Side-chain replacements in a minibinder against a Streptomyces subtilisin inhibitor domain protein

The starting design is a helical minibinder of 73 residues, modelled against strands and loops of a subtilisin inhibitor domain-containing protein from Streptomyces aurantiogriseus.

Target sequence, possibly one domain of the protein: MAGGALAAVLMVTGTSMATAVPAAAAGAKYKCVAEAHLDLGRPKATSSCKKSASGKKVSKHRVKLVCDVVRGRGTPHEVPRVLYGPWVKPGQKSTVMCGFSSFTRSWAVETKA

Starting binder: NIEFKVDQIKRYSSNPEQRKKYIKRFLIEAAGGGGIAFDDDDEEASAKALIARMKNEDEKRIGRRLLKLLLQQ

In silico complex, binder last:
């Protein structure tokens, strides 16, 4: 099961000719990604950014992790839980983990221009 | 700790379908996520292939314990 797309909280910066104007005064452009894996049985997600001429302006980024938290006995069910790593600068990684009773549902990176 | 995840999966023993679901989900996630097929017609081979892909020795050990539980059903 591939990681799913996250809810509307994600900043999707499309290429816009109008938004390129601040780039004349702004710094480097970045492409940012989020990745997820288990860390000793706990879902863990990390966001990172790399400089890229085809990217977008990014001042801060953070990872968003959605986990299925398993509850109940005999008739278990999943409760979604949304967690965020800290806002960090490009060049730093943002990280967050869910608990041991959790499985990874989805992950994404959020950015600020 | 990782042992808690095994204990939680064992607590679903009265519902073998749900236990199998969570065993499969752990194996796939620990092996590095989606893209690895789990063949319901050959569960032992699928589980062994997933365990072989794991890089963490503690997760491999848990995977082997869950395989044993899977085959007891």
């Amino acid at each position: 099961m591939a990681g799913g797309a996250l809810a509307a909280v994600l900043m999707v910066t499309g290429t816009s000719m109008a938004t390129a104007v601040p780039a004349a005064a702004a710094g480097a452009k970045y492409k940012c990604v989020a990745e997820a894996h288990l860390d000793l049985g706990r879902p863990k997600a990390t966001s990172s950014c790399k400089k890229s001429a085809s990217g977008k302006k990014v001042s801060k980024h953070r990872v968003k992790l959605v986990c299925d938290v398993v509850r109940g006995r005999g008739t278990p069910h999943e409760v979604p839980r949304v967690l965020y790593g800290p806002w960090v600068k490009p060049g730093q990684k943002s990280t967050v983990m869910c608990g041991f009773s959790s499985f990874t549902r989805s992950w994404a990176v959020e950015t600020k221009a | 700790n990782i042992e808690f995840k095994v204990d939680q999966i064992k607590r679903y023993s009265s519902n073998p379908e749900q236990r199998k679901k969570y065993i499969k989900r752990f194996l796939i996630e620990a092996a590095g996520g989606g893209g690895i097929a789990f063949d319901d017609d050959d569960e032992e081979a699928s589980a062994k292939a997933l365990i072989a892909r794991m890089k963490n020795e503690d997760e491999k050990r848990i995977g082997r314990r869950l395989l044993k539980l899977l085959l007891q059903q």

All structures and effects here come from computational prediction, and none has been confirmed by experiment.

Helix 1 of the binder lies along the target's loops, where its Lys5 hydrogen bonds to the backbone of target Gly41, Phe100 and Ser102. Helix 2 meets the strands. There, binder Lys21 and Arg25 form salt bridges with target Glu78 and Asp68 respectively, while binder Tyr22, Phe26 and Glu29 cover a surface that includes target Leu38, Val70, Pro76 and Phe103. Helix 4 reaches the target loop at Leu40 and Gly41. This design is the first lead, and each trial modifies the current lead.

Trial 1. E59M replaces a helix 4 glutamate that hydrogen bonds to the backbone of target Leu40 and Gly41. Its predicted effect on binding, judged against the current lead, is neutral, and it is not kept. Met59 rests against target Leu38 and Leu40, while binder Ile2 and Lys5 lose packing with Gly41, and binder Glu29 with Phe103. The new nonpolar contact may roughly repay these losses.

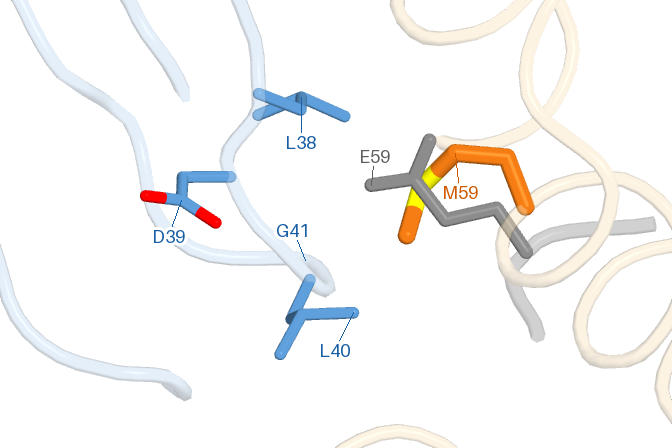
E59M, with the old side chain in gray, the new one in orange, and target Leu38, Asp39, Leu40 and Gly41 in blue. Dashes in these pictures mark polar contacts in a single prediction; some don't hold up in repeat predictions, and the text doesn't count them.

Trial 2. N1Y puts an aromatic ring at the binder's N terminus, where Asn1 only grazes target Phe100. After N1Y, the binder is predicted to bind more loosely. The variant cannot be placed reliably on the target, so there are no contacts to explain the loss.

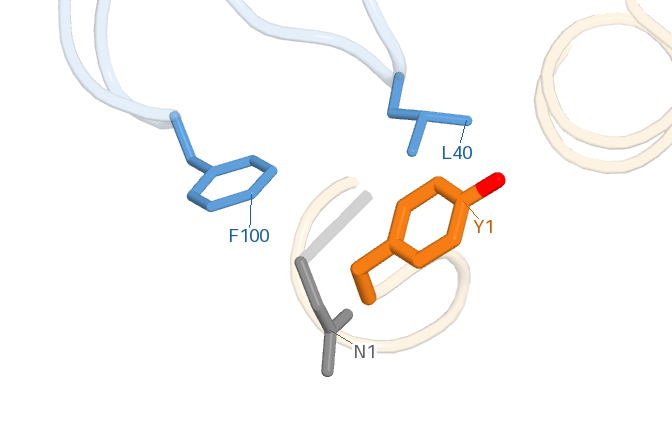
N1Y near target Leu40 and Phe100, with the variant laid onto the earlier design's pose.

Trial 3. K21D reverses the charge of the helix 2 lysine that pairs with target Glu78. Predicted affinity stands below that of the current lead. No dependable binding arrangement emerges, but a likely cause is that aspartate removes the salt bridge and brings a negative charge toward the target's carboxylate.

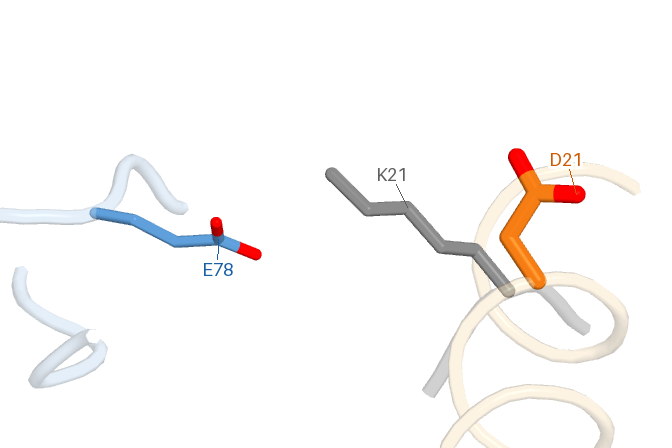
K21D beside target Glu78.

Trial 4. E29Q turns an acid into an amide in helix 2. Glu29 lies against target Leu38, Phe103 and Thr104, and hydrogen bonds to both the backbone and side chain of Thr104. The replacement renders the binder less potent in the prediction, and its position on the target becomes uncertain. Glutamine swaps an acceptor oxygen for a donor group, which may spoil the paired bonds to Thr104.

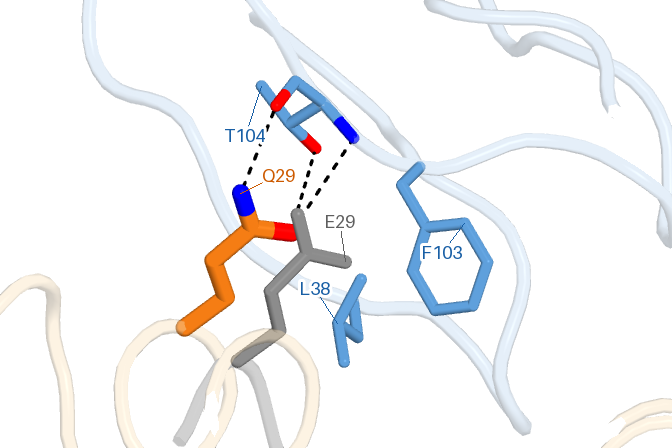
E29Q with target Leu38, Phe103 and Thr104.

Trial 5. R11T removes a helix 1 positive charge that sits close to another on target Arg73. The computed effect on binding is neutral, so the lead stays. Thr11 touches Arg73, and binder Lys5 gains contact with target Phe103. The repulsion apparently costs little, perhaps because water screens the two flexible side chains.

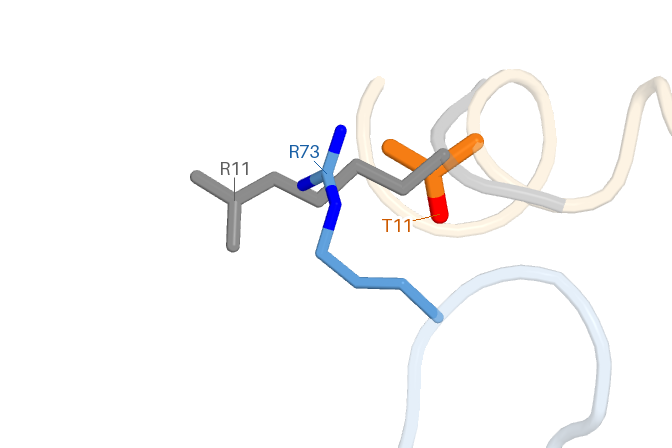
R11T next to target Arg73.

Trial 6. Y12V shrinks a helix 1 residue that leans on target Val70 and Pro76. After Y12V, the binder is expected to bind tighter, and this variant becomes the current lead. Val12 keeps the Val70 contact. Binder Lys5, Asp58 and Glu59 gain contacts with target Phe103, Leu40 and Leu38 respectively, while binder Ile2 leaves Leu40 and Gly41, and binder Glu29 leaves Phe103. Such scattered changes suggest that the smaller side chain lets the whole binder settle differently.

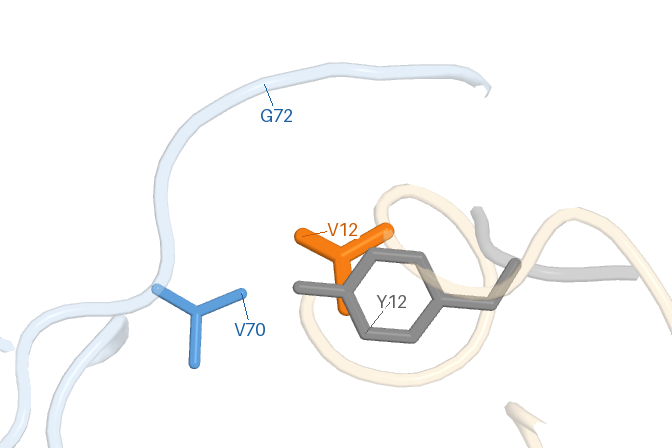
Y12V near target Val70 and Gly72, with the old binder laid onto the new pose.

Trial 7. I62L moves the branch point of a helix 4 side chain resting on target Leu40. Modelled affinity falls below that of the current lead. Leu62 only brushes Leu40 and Gly41. Since both side chains are hydrophobic and equal in size, shape is probably what sustains this contact.

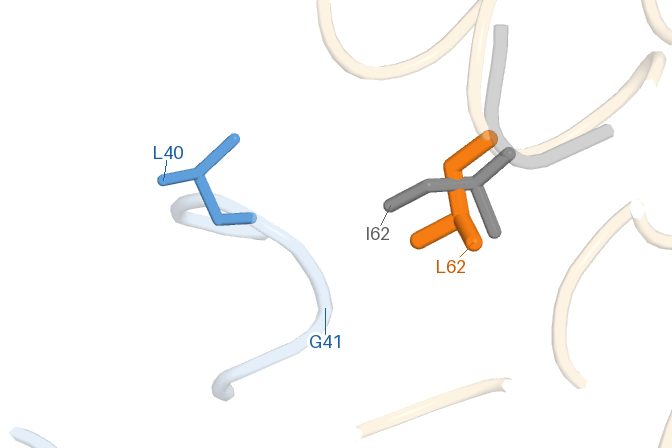
I62L beside target Leu40 and Gly41.

Trial 8. Q18H+Y22F alters two helix 2 residues. Gln18 touches target Pro76, while Tyr22 covers target Val70, Pro76 and Phe103 and hydrogen bonds to Glu78. The pair is predicted to render the binder far less potent, and no trustworthy pose results. Losing the tyrosine hydroxyl may contribute, but this trial cannot separate the two replacements.

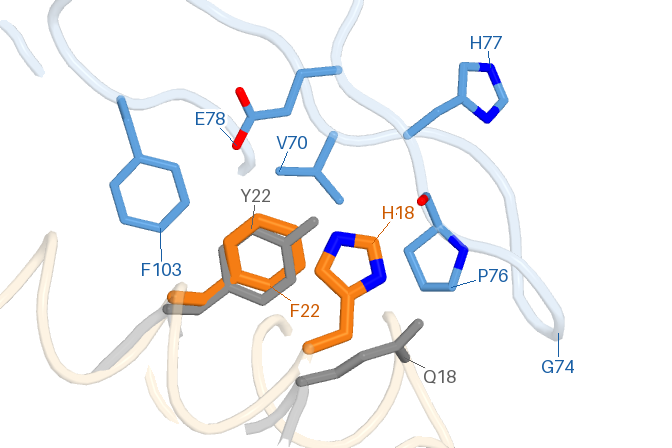
Q18H+Y22F with target Val70, Pro76, Glu78 and Phe103.

Trial 9. R11K keeps the positive charge at a position that, in the current lead, makes only glancing contact with target Arg73. The predicted effect is neutral, and Arg11 stays. Lys11 is just as peripheral. Together with the threonine result, this suggests that position 11 contributes little.

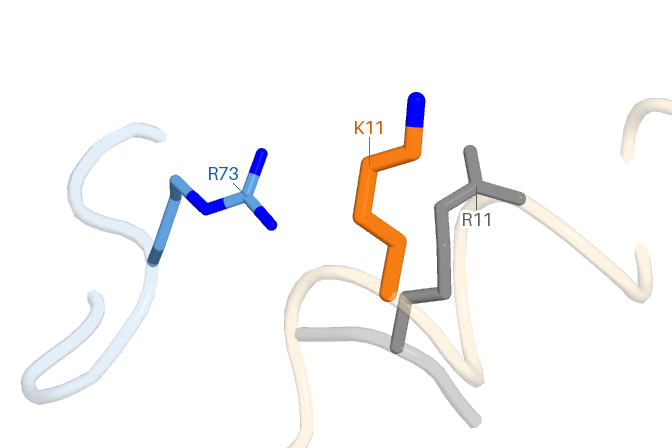
R11K next to target Arg73.

Trial 10. Q8F replaces a helix 1 glutamine lying against target Phe100 and Ser101. After Q8F, the binder is predicted to bind far tighter, and the replacement joins Y12V in the lead. Phe8 retains both contacts and also reaches target Val70 and Phe103. The ring probably buries a hydrophobic patch that the polar amide covers poorly.

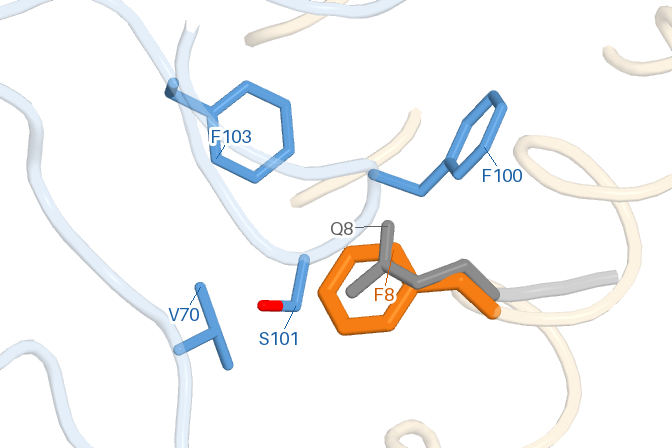
Q8F among target Val70, Phe100, Ser101 and Phe103.

Trial 11. N1G+E59D shortens two residues. Asn1 skims target Leu40 and Phe100, while Glu59 contacts target Leu38 and Leu40 and hydrogen bonds to the backbone of Leu40 and Gly41. Computed affinity stands above that of the current lead, and both replacements are carried forward. Gly1 hardly meets Phe100, and Asp59 keeps only the Leu38 contact. Binder Ser13 gains contact with target Pro76, but Lys5 loses target Phe103, Val12 loses target Val70, and Ser14 loses a hydrogen bond to the backbone of target Gly74. These contacts do not readily explain the gain, and neither replacement can be credited alone.

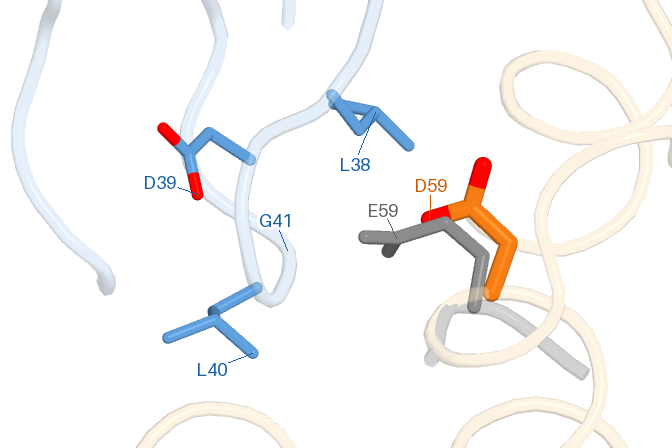
E59D with target Leu38, Asp39, Leu40 and Gly41.

Trial 12. F26Q exchanges a helix 2 ring that sits on target Leu38 for a polar side chain. It leaves the modelled binder neither more nor less potent, and Phe26 stays. Gln26 makes only faint contact with target Leu38, Gly41 and Phe103. Binder Glu29 and Asp59 lose Leu38, while binder Lys5 and Glu29 gain Phe103, so the shifts in packing may cancel.

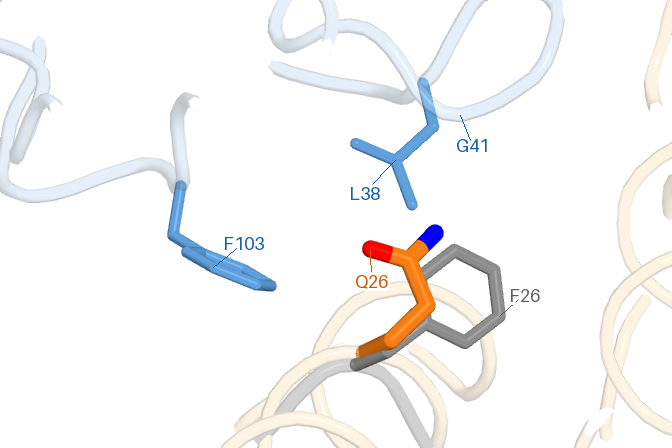
F26Q near target Leu38, Gly41 and Phe103.

Trial 13. G1M adds a long side chain where Gly1 scarcely reaches target Phe100. The predicted effect on binding is a reduction. Met1 merely grazes target Leu40 and Phe100, while binder Lys5 gains target Phe103 and binder Ser13 loses target Pro76. As with tyrosine, bulk at the N terminus seems unhelpful, although the direct contacts do not show why.

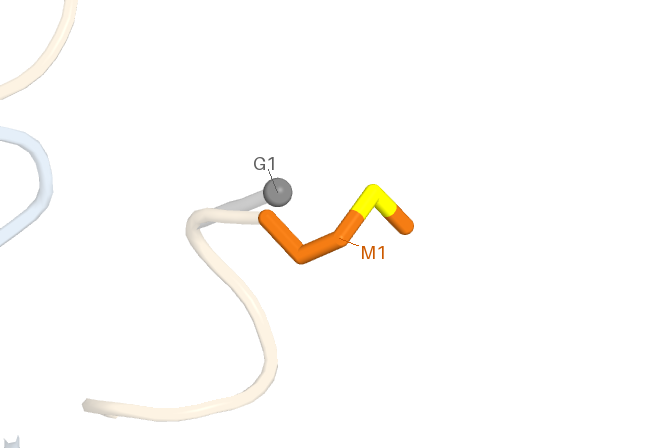
G1M, with no target residue close enough to be drawn.

Trial 14. Y22F, now alone, removes the hydroxyl from a tyrosine that contacts target Val70, Pro76, Glu78 and Phe103 and hydrogen bonds to Glu78. After Y22F, the binder is expected to bind more loosely. Phe22 keeps the hydrophobic partners but loses Glu78. The salt bridge to Glu78 passes from binder Lys21 to Arg25, which no longer packs against target Asp68. Binder Ser13 also leaves Pro76 as Ser14 engages target Gly74. The hydroxyl may therefore help organize the surrounding charge pairs. The drop is smaller than with Q18H+Y22F, though the leads differ.

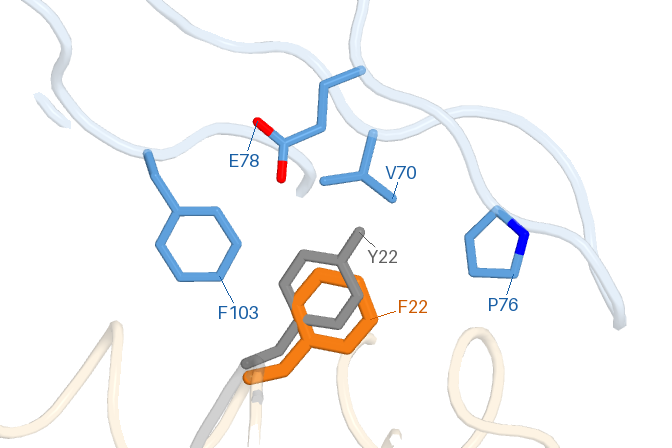
Y22F with target Val70, Pro76, Glu78 and Phe103.

Trial 15. S13R places a long, charged side chain in the loop after helix 1, where Ser13 touches target Pro76. Predicted affinity stands far below that of the current lead, and the variant finds no reliable placement. Arginine may be too large for this close approach, but no contacts are available to confirm that.

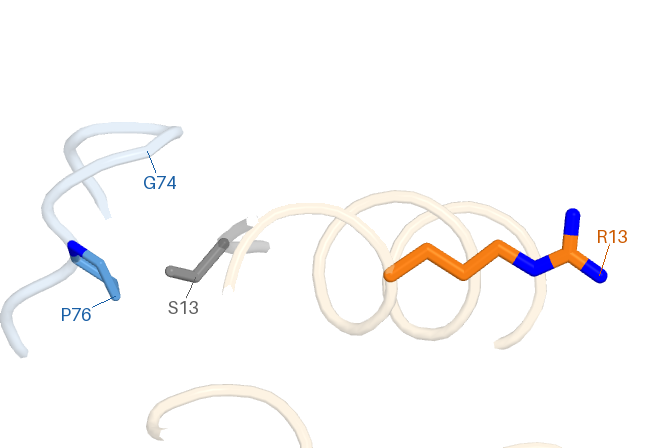
S13R near target Gly74 and Pro76, with the variant laid onto the earlier design's pose.

Trial 16. R25Y replaces the helix 2 arginine that lies against target Asp68 and Phe103, forms a salt bridge with Asp68 and hydrogen bonds to the Thr104 backbone. It renders the binder far less potent in the prediction. Tyr25 still contacts Phe103 and hydrogen bonds to Asp68 and the Thr104 backbone, and binder Lys5 gains Phe103. With so much preserved, the missing positive charge opposite Asp68 is the likeliest cause.

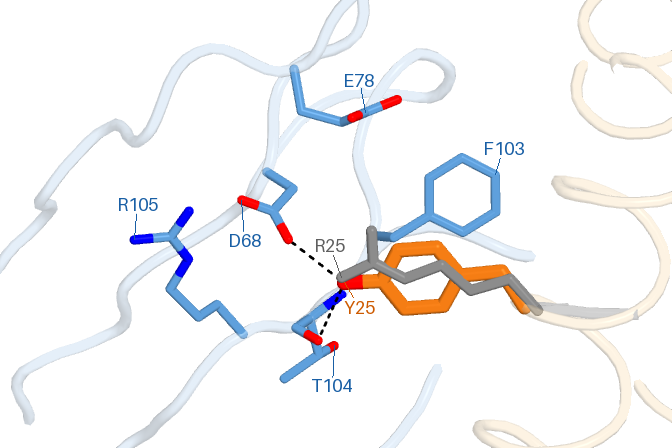
R25Y with target Asp68, Glu78, Phe103, Thr104 and Arg105.

The best design overall is the lead from trial 11, carrying N1G+Q8F+Y12V+E59D. Its predicted binding is far better than that of the starting design, and its interface is modelled with confidence.

Final binder: GIEFKVDFIKRVSSNPEQRKKYIKRFLIEAAGGGGIAFDDDDEEASAKALIARMKNEDDKRIGRRLLKLLLQQ

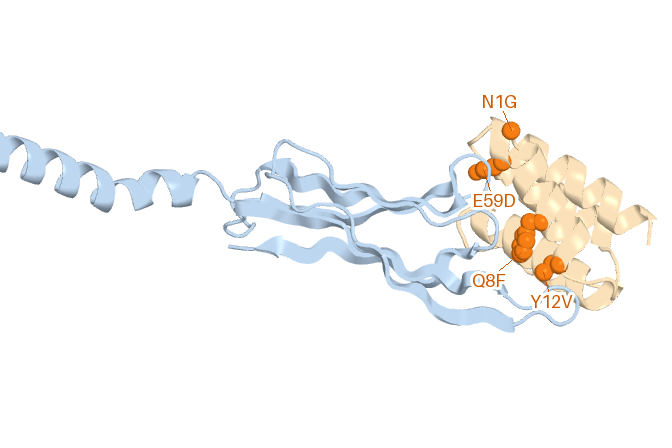
The final complex, with the target in pale blue, the binder in pale orange and the side chains that differ from the start as orange spheres.

Against this target, the predictions favor a hydrophobic center bordered by matched polar groups. Binder Phe8 and Tyr22 form that center over target Val70 and Phe103, with the tyrosine hydroxyl bonded to target Glu78. Beside it, they favor positive side chains at binder positions 21 and 25, facing target Glu78 and Asp68, and a carboxylate at position 29 for target Thr104. Binder Lys5 bonds to the target's loop backbone in both the first and final designs, though it is never varied.

At the binder's edges, the predictions favor valine over tyrosine at 12, serine over arginine at 13, isoleucine over leucine at 62, and Gly1 with Asp59 as a pair. Positions 11 and 26 tolerate the replacements tried. The changes to avoid are bulk at positions 1 and 13, loss of the Tyr22 hydroxyl, a reversed charge at 21, and loss of charge at 25 or 29, even when the substitute can still form hydrogen bonds.